# A minibinder for a streptococcal DNA glycosylase

A tyrosine on a β-strand of the target offered both a backbone to pair with and an aromatic ring to pack against. The target was the formamidopyrimidine/5-formyluracil/5-hydroxymethyluracil DNA glycosylase of Streptococcus, a DNA repair enzyme.

Target sequence: MPELPEVETVRRGLEKLIIGKKISSIEIRYPKTIKTDLDEFRKEVPGQVVESMGRRGKYLLFYLTDKVLISHLRMEGKYFYYPDQVPERKHAHVFFQFEDGGTLVYEDVRKFGTMELLAPDLLEATFFLKN

Starting binder: MSEEERQEKLFEAFLEIMGEFYDIVLKIHKRHGVKVGILLGGMDEQLEKGLKIGKSILKYLKENEDKSPSFKEDYERLKRIYERLEEVDRERKQ

Computed backbone of the complex, before any changes:
Amino acid sequence: MPELPEVETVRRGLEKLIIGKKISSIEIRYPKTIKTDLDEFRKEVPGQVVESMGRRGKYLLFYLTDKVLISHLRMEGKYFYYPDQVPERKHAHVFFQFEDGGTLVYEDVRKFGTMELLAPDLLEATFFLKN
Amino acid sequence: MSEEERQEKLFEAFLEIMGEFYDIVLKIHKRHGVKVGILLGGMDEQLEKGLKIGKSILKYLKENEDKSPSFKEDYERLKRIYERLEEVDRERKQ
């Protein structure tokens, strides 16, 4: 593997699969993954369209209609895309269901990965603090 | 060609081929109802999973090729992409 980050591989895969899709609902089985207020996350994410995918260091950036979701996989976080029925998965923690019937699933055996929902104008300040 | 340049070319080939693979796998799912799950991880994980899934779908399409022309058509498309994935996997391991 060249020195391109594993996260870039994930970003490009997501870009191919989920851009343009509208999130119809979410399911959260392990709330500690979500670093944003949980009620806010549940309220704000449904209805968003995935407009583009970005990356900043090891963070994946989901540019949504009016929010940015930042996701850090840490050591064991993985995304799976299912165009229809999602099989039973032991370590599936966060589900993003799309209006077209597809589902993006976040799995994390170690439970170290994180998700945070940001207003777009706070993105730079947030990453400044994380350095 | 330096090893750095070789690895960059291999990575770009991988990304192109995996994109084509996702496209055809999703079309086969829509057309024939084949159940799929796509892992979005590192290159090695995507290659390993992709080869396993591709092999499974090729077998299914071949076993059903007499049901309509679309089974054979989809088999030929997926086979070409699958062989390119195999080539990337071999070159990565060199």
């Amino acid at each position: 593997m060249p020195e391109l980050p594993e996260v870039e591989t994930v970003r490009r895969g997501l870009e191919k699969l989920i851009i343009g899709k509208k999130i119809s609902s979410i399911e959260i089985r392990y709330p500690k993954t979500i670093k944003t207020d949980l009620d806010e996350f549940r309220k704000e994410v449904p209805g968003q369209v995935v407009e583009s995918m970005g990356r900043r260091g090891k963070y994946l950036l989901f540019y949504l209609t009016d929010k940015v979701l930042i996701s850090h996989l840490r050591m064991e976080g993985k995304y799976f895309y299912y165009p229809d029925q999602v099989p039973e998965r032991k370590h599936a923690h966060v589900f993003f269901q799309f209006e077209d019937g597809g589902t993006l699933v976040y799995e994390d055996v170690r439970k170290f990965g994180t998700m945070e929902l940001l207003a777009p104008d706070l993105l730079e300040a947030t990453f400044f603090l994380k350095n | 060609m330096s090893e750095e340049e070789r690895q960059e070319k291999l990575f770009e080939a991988f990304l192109e081929i995996m994109g084509e693979f996702y496209d055809i796998v999703l079309k086969i799912h829509k057309r024939h109802g084949v159940k799929v799950g796509i892992l979005l991880g590192g290159m090695d994980e995507q290659l390993e999973k992709g080869l396993k899934i591709g092999k499974s779908i090729l077998k299914y399409l071949k076993e059903n090729e007499d049901k309509s022309p679309s089974f054979k058509e989809d088999y030929e498309r997926l086979k070409r992409i699958y062989e390119r994935l195999e080539e990337v996997d071999r070159e990565r391991k060199q």

That tyrosine, Y79, and the nearby Y81 formed backbone hydrogen bonds with binder L40 and I38, respectively. The binder's first helix lay against a target helix and reached the loop around P83. All structures and changes in binding were computed from modelled interfaces, not measured. Each trial mutated the parent sequence, the best design up to that point.

## Trial 1

The mutations were E to D at position 12, G to P at 19 and H to I at 29. E12 had no steady contact, G19 grazed target K16, and H29 rested on target P83 and D84. The predicted effect was strongly negative. P19 packed against K16, but I29 lost D84. Proline may have disrupted the helix, although no mutation was isolated.

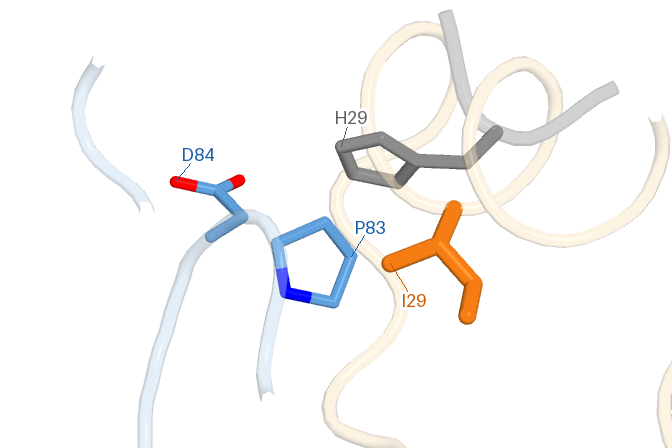
H to I at position 29 beside target P83 and D84, with the old side chain gray, the new one orange and target residues blue. Throughout, dashed lines are the polar contacts of just the one model drawn; the text follows the consensus of the predictions, so the two can differ.

## Trial 2

H to I at position 29, by the target loop, accompanied I to V at 38, a strand residue touching target L17. Again the predicted effect was strongly negative. V38 kept its backbone bond but lost L17, as did binder Y22, and I29 lost D84. Weaker hydrophobic packing may have contributed.

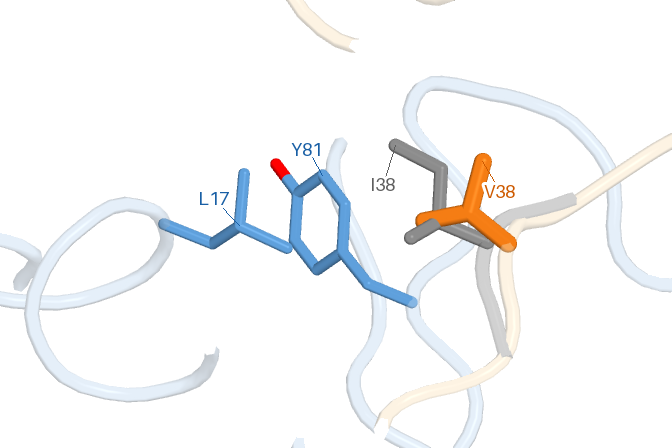
I to V at position 38, with target L17 and Y81.

## Trial 3

E to M at position 12 replaced a helix residue with no steady partner. The predicted effect was neutral, and the parent sequence stood. Methionine only brushed target R12, probably burying little surface.

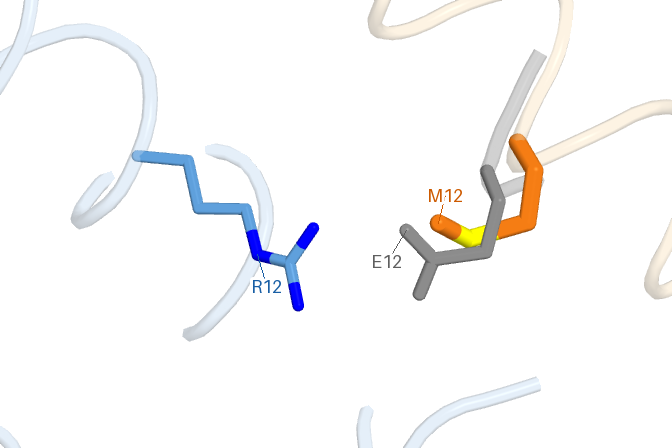
E to M at position 12, with target R12.

## Trial 4

I to L at position 38 came with E to Y at 45. I38 touched target L17, while E45, in the second helix, formed a salt bridge with target K78 near the like-charged E6. Together they had a negative predicted effect. L38 preserved the isoleucine's contacts, whereas Y45 exchanged the salt bridge for packing on K78, making it the likelier cause.

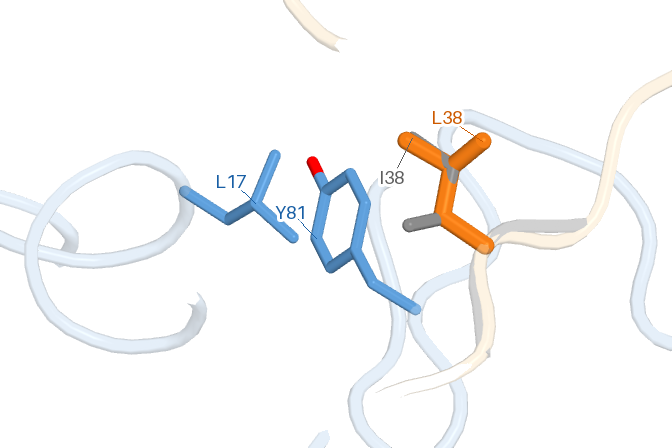
I to L at position 38, with target L17 and Y81.

## Trial 5

E to Y at position 45 alone replaced the acidic partner of target K78. The predicted effect was negative. Tyrosine again lay against K78, and this mutation sufficed to explain the preceding result. Either the lost charge or the added bulk could have been responsible.

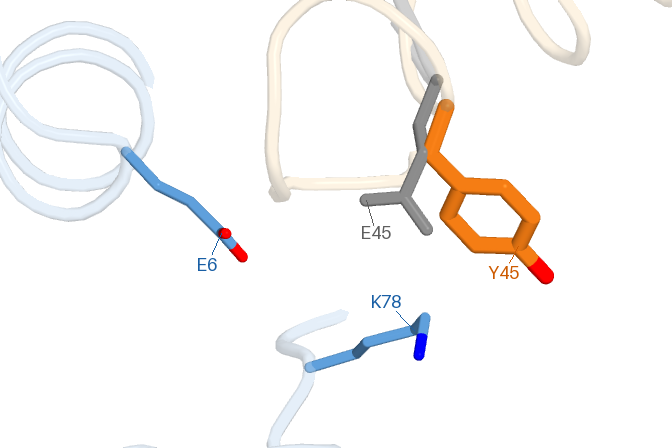
E to Y at position 45, with target E6 and K78.

## Trial 6

This trial combined E to I at position 12, L to E at 40 and E to Q at 45. E12 lacked a steady partner, E45 paired with target K78, and L40 nestled among target G13, L14, L17 and Y79. A strongly negative effect was predicted, and the binder could not be placed reliably. Burying a carboxylate in the leucine's hydrophobic pocket was the most plausible cause.

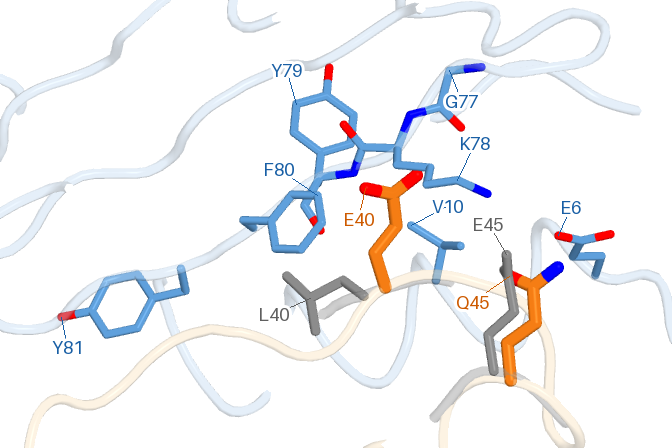
L to E at position 40 and E to Q at 45, overlaid on the parent's pose, with target residues including E6, V10, K78 and Y79.

## Trial 7

G to N at position 41 added a side chain to a loop skimming target E6, T9 and V10. The predicted effect was negligible, so glycine stayed. Asparagine also reached target G77 and K78, but apparently too lightly to matter.

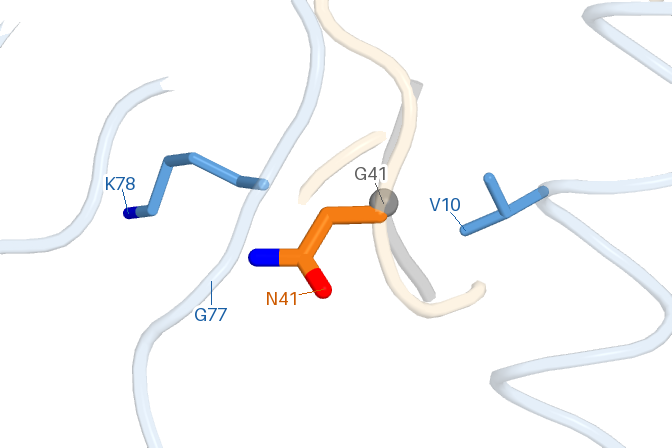
G to N at position 41, with target V10, G77 and K78.

## Trial 8

E to A at position 45 shortened the residue lying between target K78 and E6. The predicted effect was neutral, and the parent sequence was retained. Alanine made no steady contact, so attraction to K78 may have been offset by repulsion from E6. The earlier tyrosine penalty therefore more likely reflected bulk.

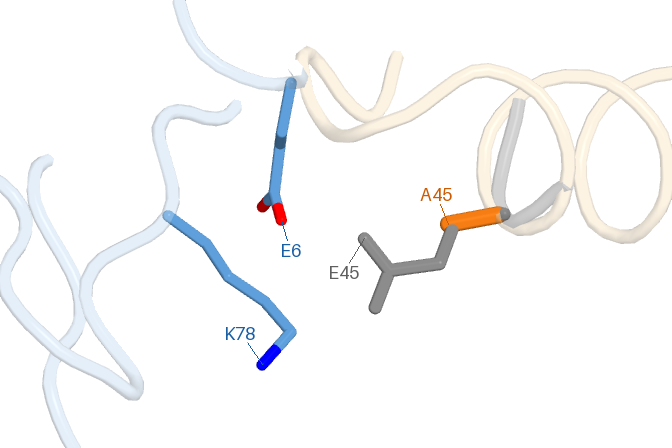
E to A at position 45, with target E6 and K78.

## Trial 9

The mutations were E to K at position 8, H to K at 29 and K to H at 35. Binder E8 had no steady contact, H29 touched target P83 and D84, and K35 grazed target Q85. Their predicted effect was strongly negative. Yet K29 kept both contacts and formed a salt bridge with D84, to which H35 also hydrogen-bonded. The contacts did not explain the decline.

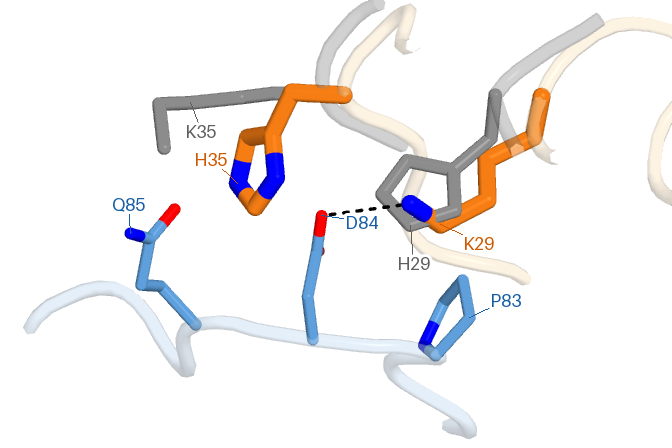
H to K at position 29 and K to H at 35, with target P83, D84 and Q85.

## Trial 10

F to R at position 11 and I to E at 38 replaced residues packed against target L4 and L17, respectively. The predicted effect was strongly negative, with no dependable binding arrangement. Both mutations put charges on hydrophobic contacts, and glutamate may have been especially costly beside the paired strands.

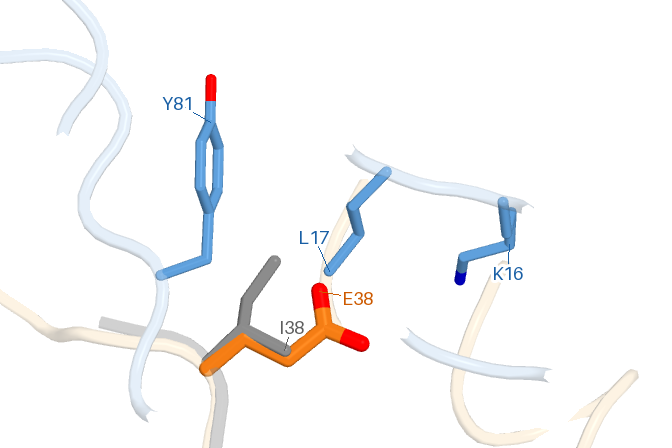
I to E at position 38, with target K16, L17 and Y81.

## Trial 11

Y to I at position 22 changed a first-helix residue resting on target L17. The predicted effect was positive, and the variant became the parent sequence. I22 touched both L17 and K16, and binder D23 also reached K16. The smaller aliphatic side chain probably let the helices fit more closely.

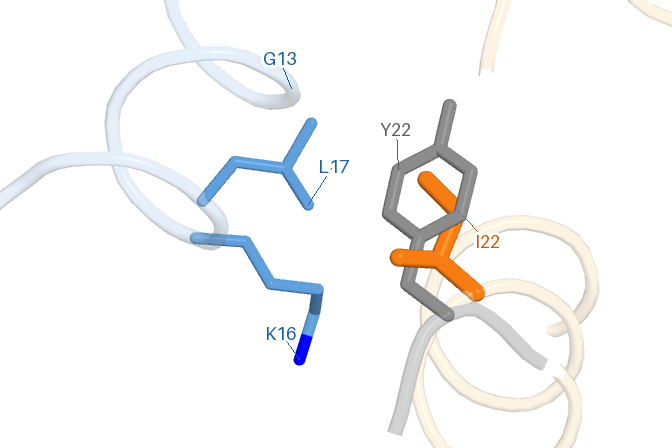
Y to I at position 22, with target G13, K16 and L17.

## Trial 12

F to N at position 11 was paired with Q to E at 46. F11 had packed on target L4, and Q46 grazed target T9. With a neutral predicted effect, neither was kept. N11 had no steady contact, E46 still grazed T9, and binder L15 gained T9. The phenylalanine appeared dispensable here.

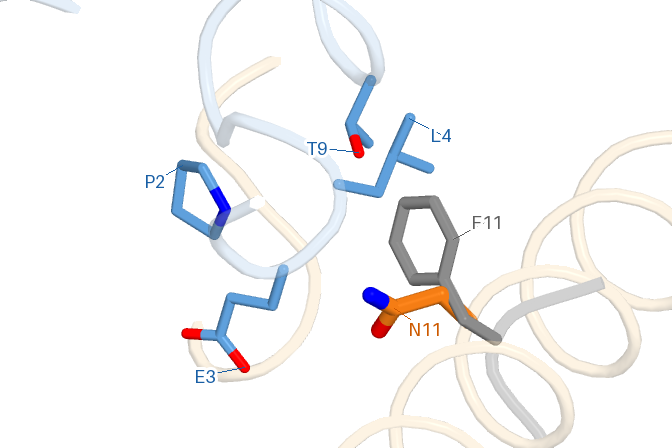
F to N at position 11, with target P2, E3, L4 and T9.

## Trial 13

G to S at position 41, lightly touching target E6, T9 and V10, joined K to Y at 49, previously without a steady partner. The pair had a positive predicted effect and entered the parent sequence. S41 added only a faint contact with target K78, while Y49 packed against target F80. That aromatic contact was the likelier benefit, though it was not isolated.

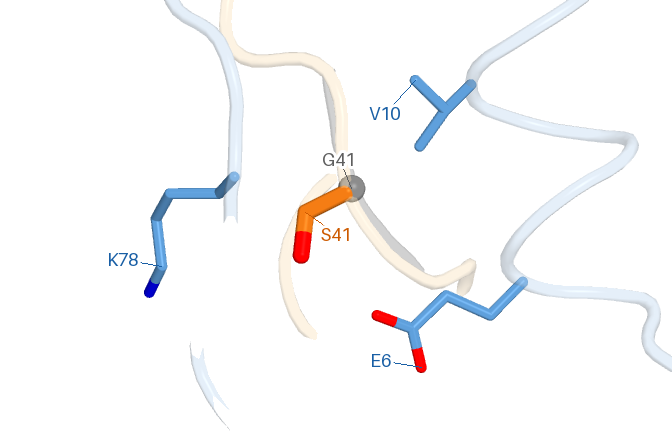
G to S at position 41, with target E6, V10 and K78.

## Trial 14

H to L at position 29 accompanied G to A at 42. H29 touched target P83 and D84, and G42, in a loop, grazed target E6. The predicted effect was negative. A42 packed on E6, but L29 lost D84 and binder V36 lost P83. The same losses had accompanied isoleucine at 29, suggesting that histidine suited this loop better.

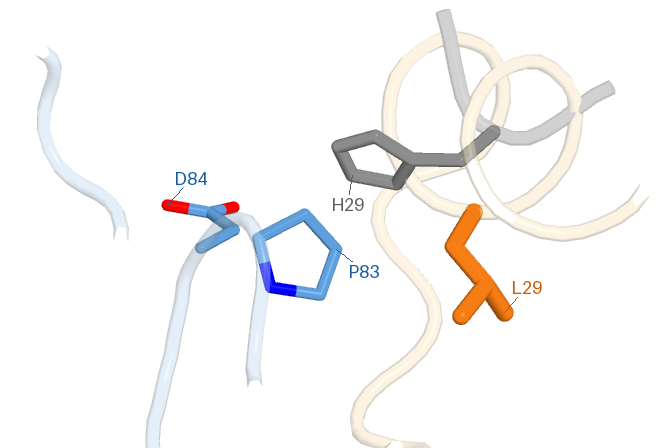
H to L at position 29, with target P83 and D84.

## Trial 15

Q to A at position 7, E to L at 8 and L to E at 39 were combined. These residues had touched target M1, P2 (faintly), and K78 and F80, respectively. A negative effect was predicted. A7 and L8 had no steady partners, while E39 kept F80 and formed a salt bridge with K78. That bridge may not have repaid the lost hydrophobic packing.

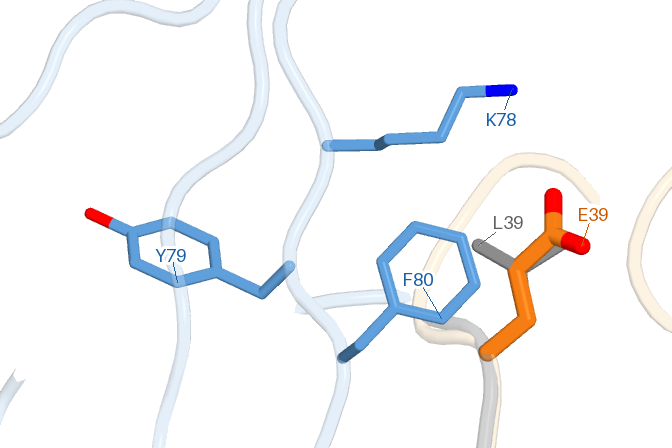
L to E at position 39, with target K78, Y79 and F80.

## Trial 16

The mutations were L to I at position 15, G to T at 50 and I to S at 53. Only L15 had a steady contact, with target R12. The predicted effect was positive, and all three joined the parent sequence. I15 packed on target T9 and R12, binder E12 formed a salt bridge with R12, and binder I38 gained target Y81. The first helix may have settled better, but T50 and S53, still without steady contacts, could have helped indirectly.

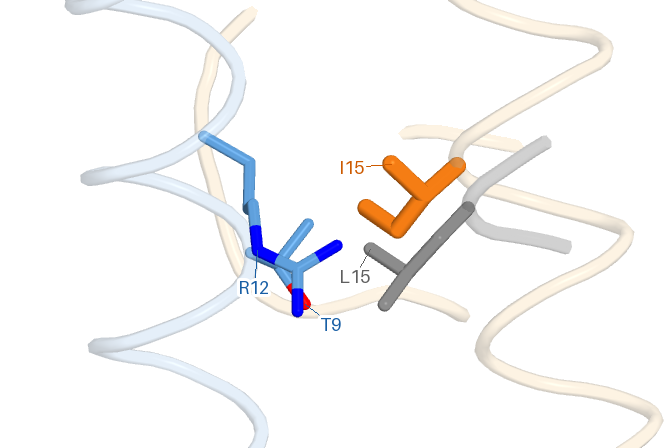
L to I at position 15, with target T9 and R12.

## Trial 17

G to A at position 19 altered a helix residue grazing target K16. The predicted effect was neutral, leaving the parent sequence unchanged. A19 packed against K16, but binder L40 lost target V10, perhaps cancelling the gain.

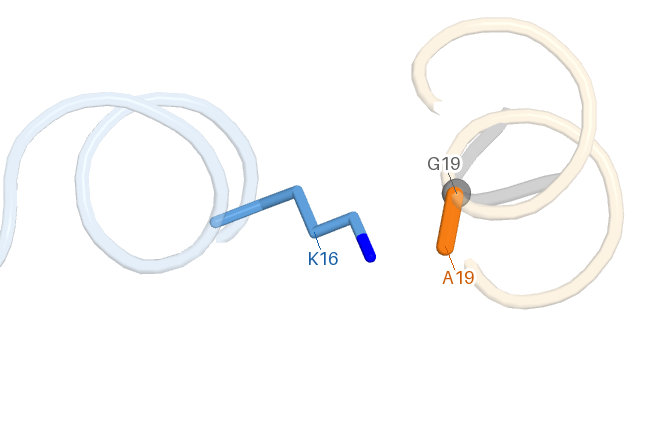
G to A at position 19, with target K16.

## What the target favored

The best design came from trial 16 and carried I15, I22, S41, Y49, T50 and S53. Its interface was confidently modelled, and its predicted improvement over the start was large.

Final binder: MSEEERQEKLFEAFIEIMGEFIDIVLKIHKRHGVKVGILLSGMDEQLEYTLKSGKSILKYLKENEDKSPSFKEDYERLKRIYERLEEVDRERKQ

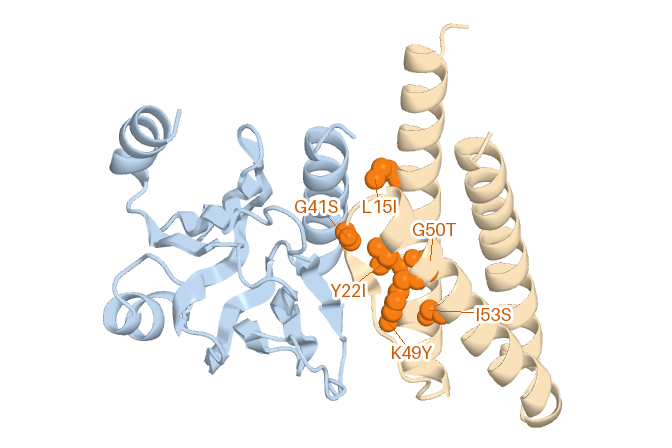
The final complex, with the target pale blue, the binder pale orange and mutated side chains as orange spheres.

The predictions favored a hydrophobic binder strand, I38, L39 and L40, paired with target Y79 and Y81 and covering L14, L17 and F80. They also favored isoleucine at binder positions 15 and 22 against the target helix, with acidic E12 and D23 meeting target R12 and K16. An aromatic residue at 49 suited target F80, and histidine at 29 suited P83 and D84. Positions 11 and 41 tolerated small polar residues, and 45 tolerated alanine.

The predictions argued against tyrosine at 45 and, less conclusively because other mutations accompanied them, against glutamate at 38 to 40, valine at 38, proline at 19 and replacing H29.